Biochemist: The target is a four helix bundle protein from Bacteroidota: MATIQSFEDLKVWQKSRILCNEIFDLITTGKFSKDFALVDQINKSSGSVMDNIAEGFGRMGNKEFINFLTYTYGSALECKSQLYRALDRKYMSKEKSEELFDLIEEIKKMTNALISYLGHSDLKGQKFKVRDNKKG

The starting design is a nanobody, numbered sequentially rather than by an antibody scheme: EVQLVESGGGLVQAGGSLRLSCAASGFASSNYLYTWYRQAPGKEREWVAAINSEGISDYADSVKGRFTISRDNSKNTVYLQMNSLKPEDTAVYYCNVITIIGGRRLAEYWGQGTQVTVSS

Here is the predicted structure of the unmutated complex.
């Protein structure tokens, strides 16, 4: 049993941390490390996956948490797009790219599951109404 | 106290089926996010499938089309129907629940796991 008291307890944050470590190892070696523009872009996008979870958790409302989780989802897509460029430029093996794509897909699904739970449906345009979140 | 108990694991031949159950007790409401995770020896715990209180579900790409998550609110039980099993599905399967407590805080609960072994 565990009450989630901090963002470090969230599995999606822990998986995002693993992604950031993997990206760091990738961008600091070999040919990738010399592509300064792509290194800067992917370091920022992967960091944003992790950091937006933490920031959203720190907010008072579930609506704000959902907003930051949406940013996490977008940053994960951005990171994936940048990894395709890295793959095309031959900065990593196909096997490594598949590992990272799988990790990103896992993060995306965990994030979307949380968003859906917290907000019920994107079609309503209201993640949580103030009335729905009052005291319960 | 909130408790999750997994059952339904076992040994099955490749191509076979199993149905896992996660029985929940100690909850006052049915507003939960249920998630199945699995962990193979020497690997990180992997997200498999989730279902929310509205019945919306999603699956990892590796199990899509073979696994179905469902819930029975009358029994406070979530199921994972696993069809067309492969040796790579061998793992301990864990039930996880996320819910809101105190009106605004997330809580997370884990079951103890049930072993699934798929032989070739």
């Amino acid at each position: 049993m565990a009450t989630i008291q901090s963002f470090e307890d969230l599995k999606v944050w822990q998986k995002s941390r693993i992604l950031c470590n993997e990206i760091f190892d990738l961008i600091t070696t070999g040919k990738f490390s010399k592509d300064f523009a792509l290194v800067d872009q992917i370091n920022k996008s992967s960091g944003s996956v992790m950091d937006n979870i933490a920031e959203g958790f720190g907010r008072m409302g579930n609506k704000e948490f959902i907003n930051f989780l949406t940013y996490t989802y977008g940053s994960a897509l951005e990171c994936k797009s940048q990894l395709y460029r890295a793959l095309d430029r031959k900065y990593m093996s196909k096997e490594k790219s598949e590992e990272l794509f799988d990790l990103i897909e896992e993060i995306k699904k965990m994030t979307n599951a949380l968003i859906s739970y917290l907000g019920h449906s994107d079609l309503k345009g209201q993640k949580f109404k103030v009335r729905d979140n009052k005291k319960g | 106290e909130v408790q999750l108990v997994e059952s339904g694991g076992g040994l099955v031949q490749a191509g076979g089926s199993l149905r896992l159950s996660c029985a929940a007790s100690g909850f006052a409401s049915s507003n939960y996010l249920y998630t199945w995770y699995r962990q193979a020896p020497g690997k990180e715990r992997e997200w498999v499938a989730a279902i929310n209180s509205e019945g919306i579900s999603d699956y990892a790409d590796s199990v899509k089309g073979r696994f179905t998550i469902s819930r029975d609110n009358s029994k406070n039980t979530v199921y994972l129907q696993m069809n067309s099993l492969k040796p790579e599905d061998t793992a301990v399967y864990y039930c996880n629940v996320i819910t809101i407590i105190g009106g605004r805080r997330l809580a997370e609960y884990w079951g103890q796991g049930t072993q699934v072994t798929v032989s070739s």

How does it sit?

Structural biologist: The structures and binding changes here are all predictions, not measurements. The binder's CDR3 pairs its backbone with target Ala2 and Ile4, while binder Leu33 and Ile100 rest against target Tyr117. The framework's Tyr37 and Trp47 cover target Met110, and binder Asp58 and Asp61 form salt bridges with target Lys109.

Biochemist: Does mutating Leu33 to Ile, in CDR1, make a better binder?

Structural biologist: No, it is predicted to be much poorer. Leucine lies against target Ala113, Leu114 and Tyr117, whereas the candidate has no reliable placement. Branching nearer the backbone may fit this helix face badly.

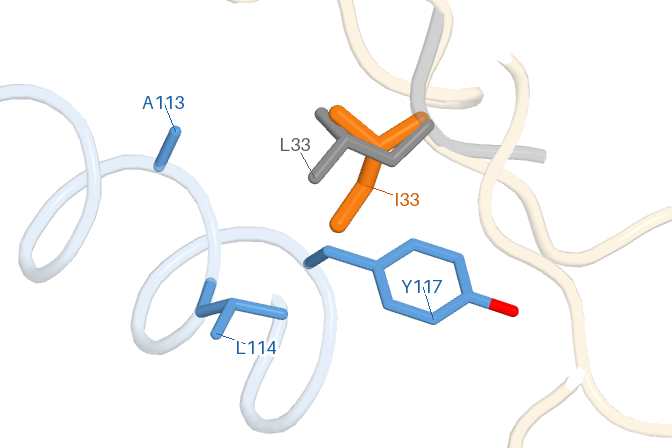
Leu33 to Ile, overlaid on the earlier pose, with the old side chain gray, the new one orange, and target Ala113, Leu114 and Tyr117 blue. These views use one predicted model apiece and draw its polar contacts as dashes; the text follows the consensus of the predictions, so the two can differ.

Biochemist: Is Ile98 to Tyr, in CDR3, beneficial, detrimental or neutral?

Structural biologist: Strongly detrimental, as modelled. Isoleucine only grazes target Tyr117, and with tyrosine no convincing complex emerges. The aromatic ring may need more room than there is.

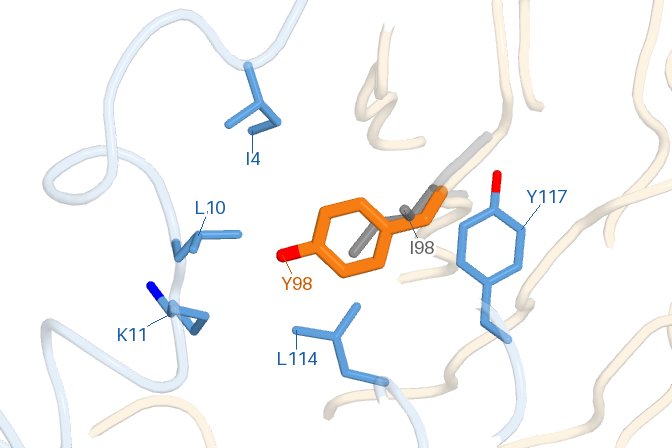
Ile98 to Tyr, with target Ile4, Leu10, Lys11, Leu114 and Tyr117.

Biochemist: Is Gly103 to Gln, also in CDR3, harmful or helpful?

Structural biologist: Harmful, the prediction suggests. Glycine has no lasting target contact, yet the candidate's placement becomes uncertain. Contacts don't explain this; perhaps the loop needs glycine's flexibility.

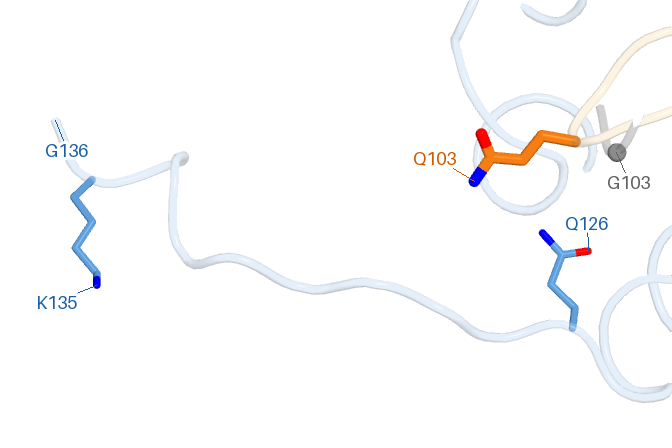
Gly103 to Gln, with target Gln126, Lys135 and Gly136.

Biochemist: Does Ile98 to Met tend to improve or spoil binding?

Structural biologist: It greatly improves predicted binding and becomes the running best. Methionine brushes target Ile4 and Leu114 as well as Tyr117, and binder Glu44 gains contact with target Ile18. A flexible chain may suit this hydrophobic patch, though such light contacts hardly explain so large a gain.

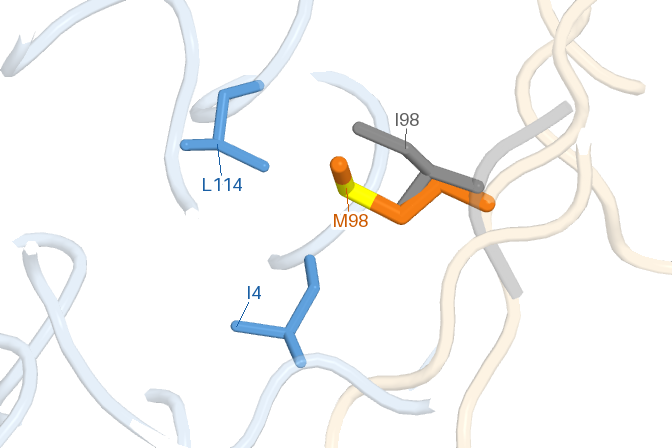
Ile98 to Met, with target Ile4 and Leu114.

Biochemist: Does combining Asn31 to Lys and Leu33 to Phe in CDR1 with Glu108 to Leu in CDR3 beat the running best?

Structural biologist: No, expected binding is far poorer. The original residues touch target Ser121, Ala113 with Tyr117, and Ile4, respectively. The candidate cannot be placed reliably, and no single mutation can be blamed.

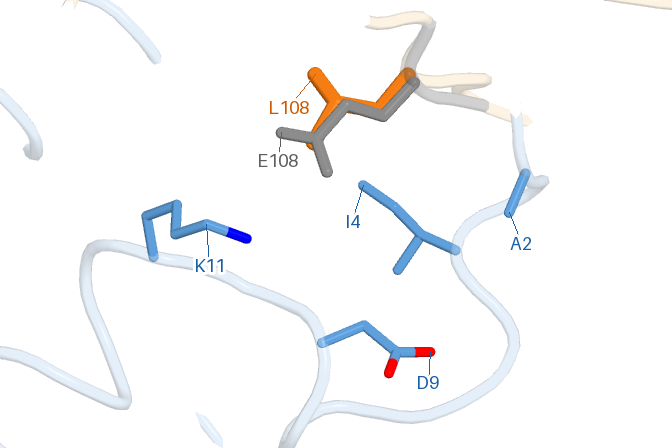
Glu108 to Leu, overlaid on the earlier pose, with target Ala2, Ile4, Asp9 and Lys11.

Biochemist: Which label fits Asp58 to Asn, in CDR2: beneficial, detrimental or neutral?

Structural biologist: Detrimental, by a large predicted margin. Aspartate makes a salt bridge with target Lys109, and asparagine leaves no dependable pose. Their shapes are similar, so the negative charge probably matters.

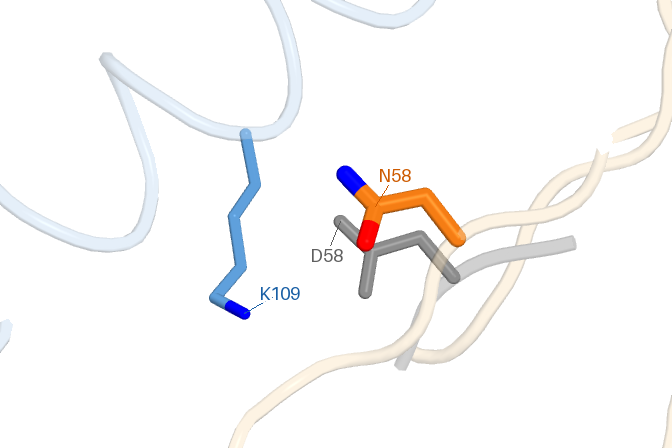
Asp58 to Asn, with target Lys109.

Biochemist: Does Gly102 to Arg, in CDR3, harm or help?

Structural biologist: It apparently harms modelled binding a great deal. Neither residue keeps hold of the target, and binder Tyr109 even gains contact with target Ala2, so contacts offer no explanation. Arginine may restrict the loop's shape.

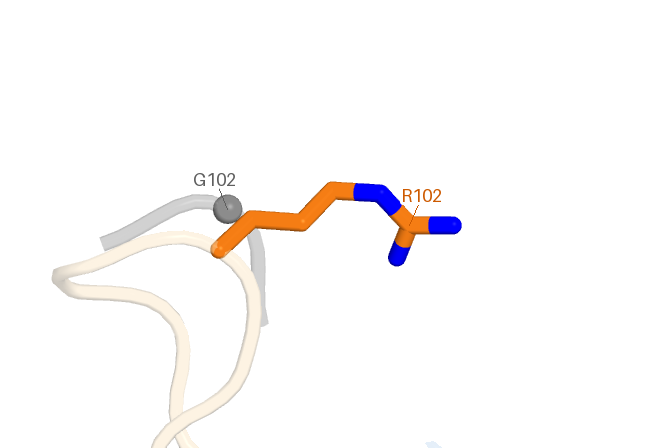
Gly102 to Arg, with no target residue close enough to draw.

Biochemist: Would Ile100 to Leu, in the same loop, improve or spoil binding?

Structural biologist: It improves predicted binding, and joins Met98 in the running best. Leucine keeps the backbone hydrogen bond and packing with target Tyr117 and also reaches Leu118, suggesting a closer hydrophobic fit. Binder Asn31 gains a hydrogen bond to target Ser121, and binder Tyr109 meets target Ala2.

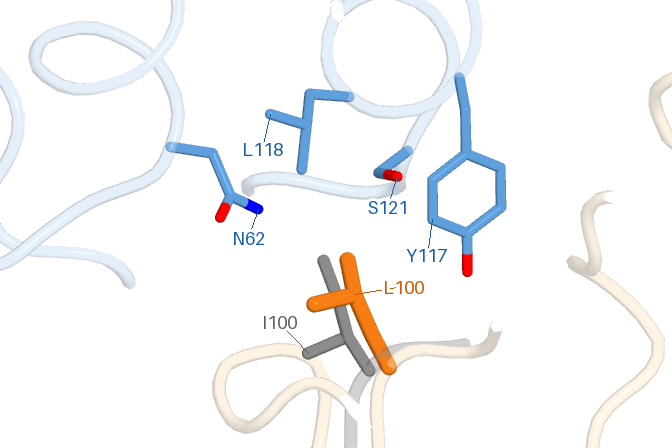
Ile100 to Leu, with target Asn62, Tyr117, Leu118 and Ser121.

Biochemist: Is the candidate with Asn52 to Phe, in CDR2, a better binder?

Structural biologist: No, a much poorer one by prediction. A hydrogen bond to target Ser116 gives way to packing against Ser116 and Tyr117, while binder Leu33 loses target Ala113. The ring may crowd a spot better suited to a small polar group.

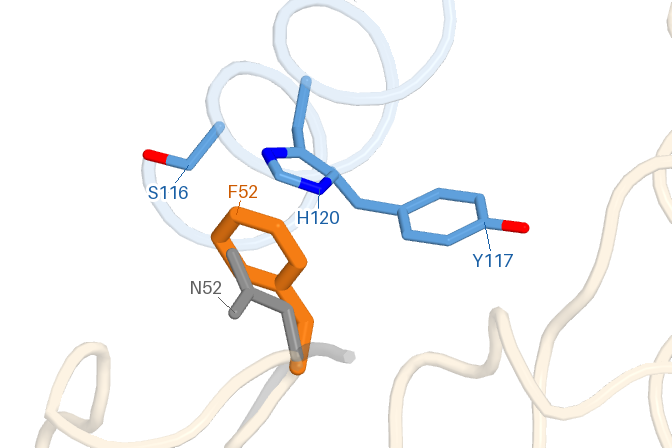
Asn52 to Phe, with target Ser116, Tyr117 and His120.

Biochemist: How would you label Asn31 to Asp in CDR1, together with Thr99 to Gln and Tyr109 to Leu in CDR3?

Structural biologist: Beneficial, as computed, and all three enter the running best. Asp31 retains the hydrogen bonds to target Tyr117 and Ser121. Position 99 goes from skimming target Tyr117 to packing against Met1, and position 109 moves from target Ala2 to Met1. Binder Val97 and Ala107 also meet that methionine, and binder Met98 settles against target Leu114, although binder Leu33 loses target Ala113. Enclosing the target's N-terminus may help, but no mutation earns the credit alone.

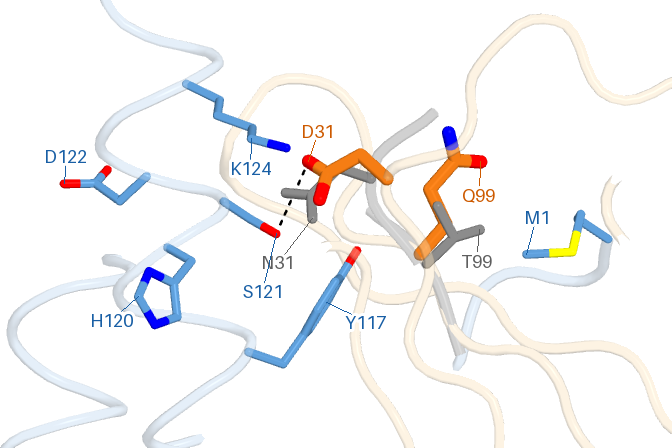
Asn31 to Asp and Thr99 to Gln, with target Met1, Tyr117, His120 and Ser121.

Biochemist: Is Asp58 to Trp harmful or helpful?

Structural biologist: Very harmful, going by the prediction. The salt bridge to target Lys109 disappears, tryptophan merely brushes target Asn112, and the binder shifts. Its Tyr37 and Met98 lose their packing against target Met110 and Leu114. As with asparagine, the missing charge is a likely cause.

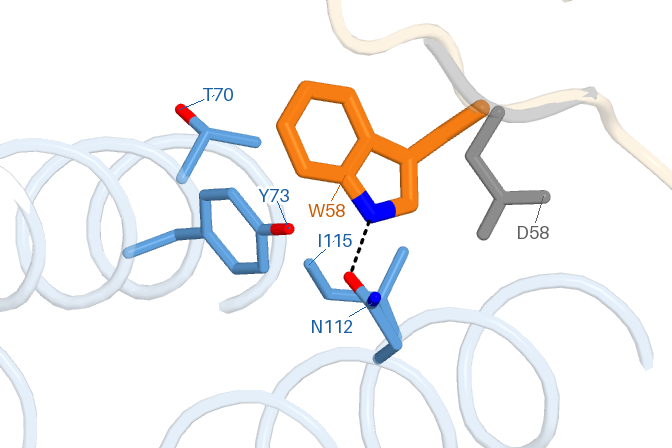
Asp58 to Trp, with the old binder overlaid on the new pose, and target Thr70, Tyr73, Asn112 and Ile115.

Biochemist: Does returning Gln99 to Thr improve or spoil binding?

Structural biologist: It seems to do neither in the prediction, so Gln99 stays. Threonine still touches target Met1 and adds a hydrogen bond to Tyr117. The backbone of binder Gly103 bonds to target Asn62, while binder Met98 loses its packing against target Leu114. Glutamine thus looks unnecessary for the earlier gain.

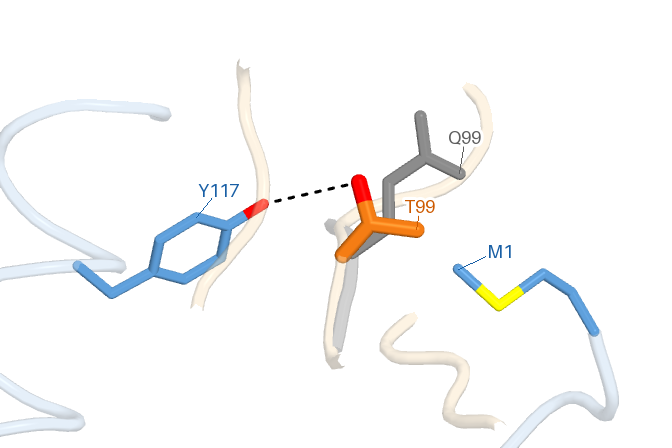
Gln99 to Thr, with target Met1 and Tyr117.

Biochemist: Does Phe27 to Ile, in CDR1, give a better binder than the running best?

Structural biologist: No, they are predicted to be on par, and Phe27 remains. It only skims target Met1, and isoleucine makes no persistent contact, so little seems at stake.

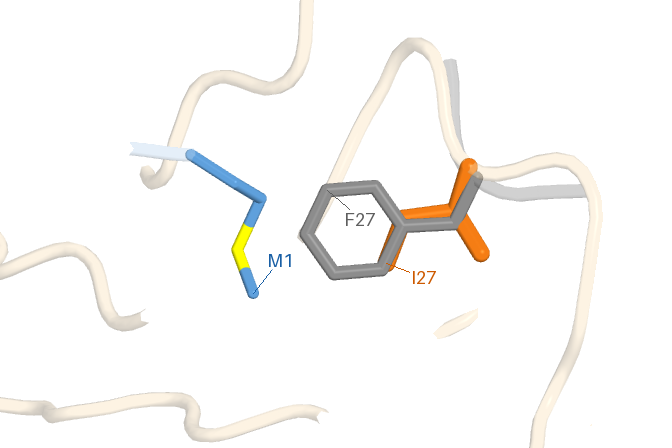
Phe27 to Ile, with target Met1.

Biochemist: Take Glu54 to Tyr in CDR2, with Leu106 to Trp and Glu108 to Val in CDR3: beneficial, detrimental or neutral?

Structural biologist: Severely detrimental, as modelled. Glu54 lies against target His120, and Leu106 against target Ile4 and Phe65. The backbones of Leu106 and Glu108 pair with target Ile4 and Ala2. The candidate has no trustworthy pose; that pairing may be disturbed, but the mutations' effects cannot be separated.

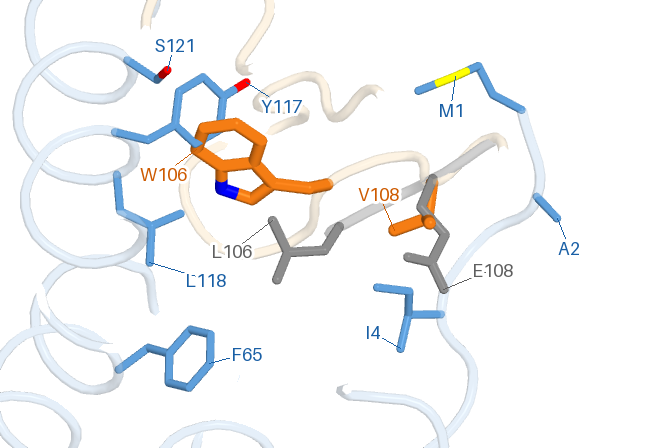
Leu106 to Trp and Glu108 to Val, overlaid on the earlier pose, with target Ala2, Ile4 and Phe65.

Biochemist: Is Met98 to Leu harmful or helpful?

Structural biologist: Apparently neither for predicted binding, so Met98 is kept. Packing against target Leu114 becomes light contact with Ile4, Leu114 and Tyr117. Leucine and methionine both lack isoleucine's early branch and tyrosine's ring, which may be what counts.

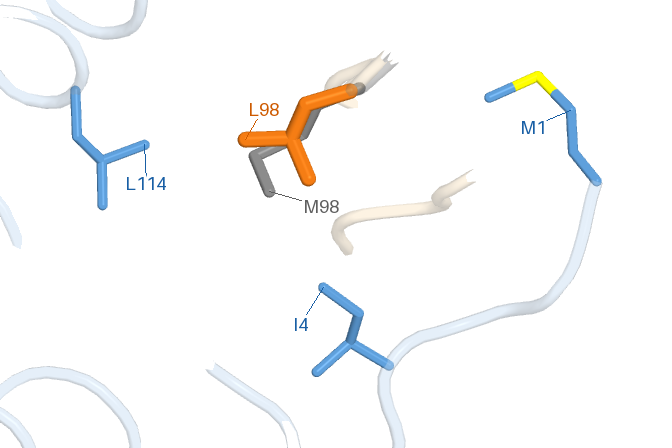
Met98 to Leu, with target Met1, Ile4 and Leu114.

Biochemist: Do Leu33 to Asn, Glu108 to Ile and Leu109 to Phe together improve or spoil binding?

Structural biologist: They are expected to spoil it badly. The original residues engage target Tyr117, Ala2 with Ile4, and Met1, respectively, whereas the candidate's position is unresolved. Losing Leu33 could contribute, though it isn't isolated here.

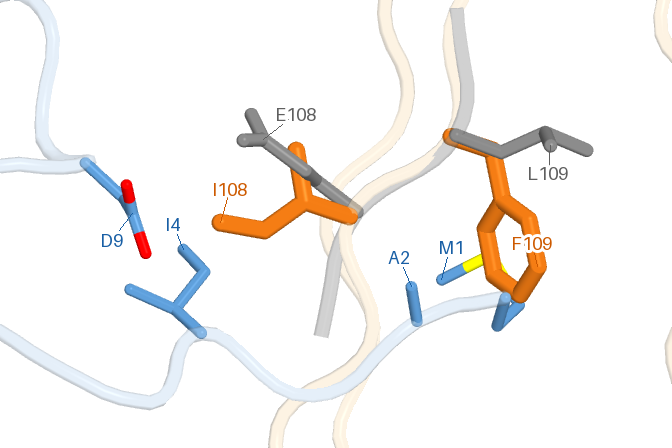
Glu108 to Ile and Leu109 to Phe, overlaid on the earlier pose, with target Met1, Ala2, Ile4 and Asp9.

Biochemist: Is the binder better with Ile56 to Thr, in CDR2?

Structural biologist: No, computed binding is about level, and Ile56 stays. Its glancing contacts with target Ser116 and His120 vanish with threonine, so they probably contribute little.

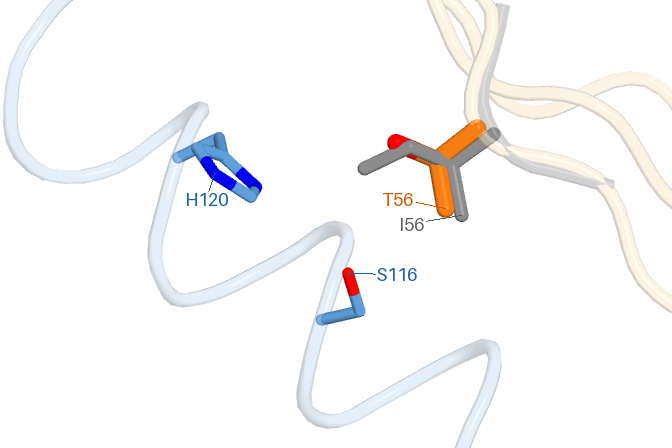
Ile56 to Thr, with target Ser116 and His120.

Biochemist: Which label does Leu33 to Gln get?

Structural biologist: Detrimental, with a large predicted loss. Leucine leans on target Tyr117, while glutamine yields no credible complex. Since isoleucine also fares badly, both hydrophobicity and shape seem to matter.

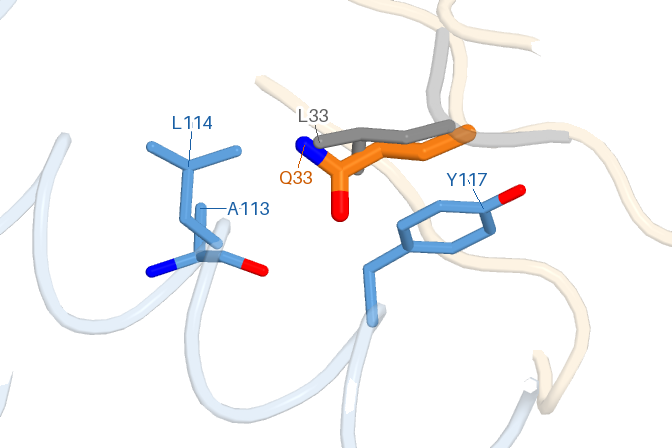
Leu33 to Gln, overlaid on the earlier pose, with target Ala113, Leu114 and Tyr117.

Biochemist: Which design is best overall?

Structural biologist: The one carrying Asn31 to Asp, Ile98 to Met, Thr99 to Gln, Ile100 to Leu and Tyr109 to Leu. It has a confidently modelled interface and is predicted to bind far better than the start. Its sequence is: EVQLVESGGGLVQAGGSLRLSCAASGFASSDYLYTWYRQAPGKEREWVAAINSEGISDYADSVKGRFTISRDNSKNTVYLQMNSLKPEDTAVYYCNVMQLIGGRRLAELWGQGTQVTVSS

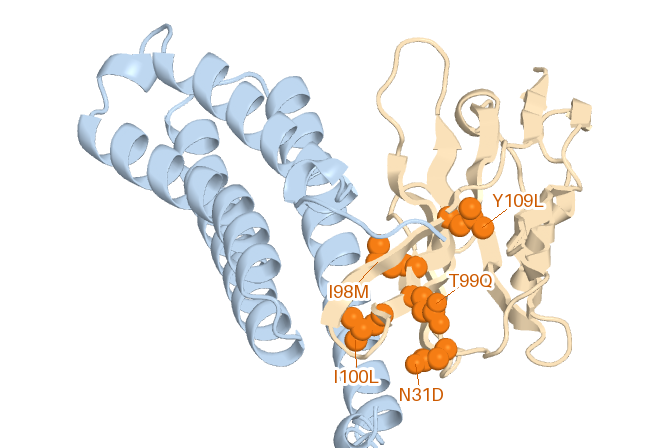
The final complex, with the target pale blue, the binder pale orange, and side chains that differ from the start as orange spheres.

Biochemist: What does this target want from a binder?

Structural biologist: The predictions favor medium-sized hydrophobic side chains around target Leu114, Tyr117 and Leu118: leucine at binder positions 33 and 100, and methionine or leucine at 98. Isoleucine does worse at all three. They also favor a negative charge at binder 58, facing target Lys109.

The best design keeps binder Tyr37 and Trp47 over target Met110, pairs the backbone of binder 106 and 108 with target Ile4 and Ala2, and gathers CDR3 around target Met1, though these features are not tested separately. Binder positions 27, 56 and 99 tolerate the alternatives tried.

The predictions argue against neutralizing binder Asp58, making Leu33 polar, placing aromatic rings at 52 or 98, or putting long side chains in place of Gly102 and Gly103, even though those glycines have no steady contact with the target.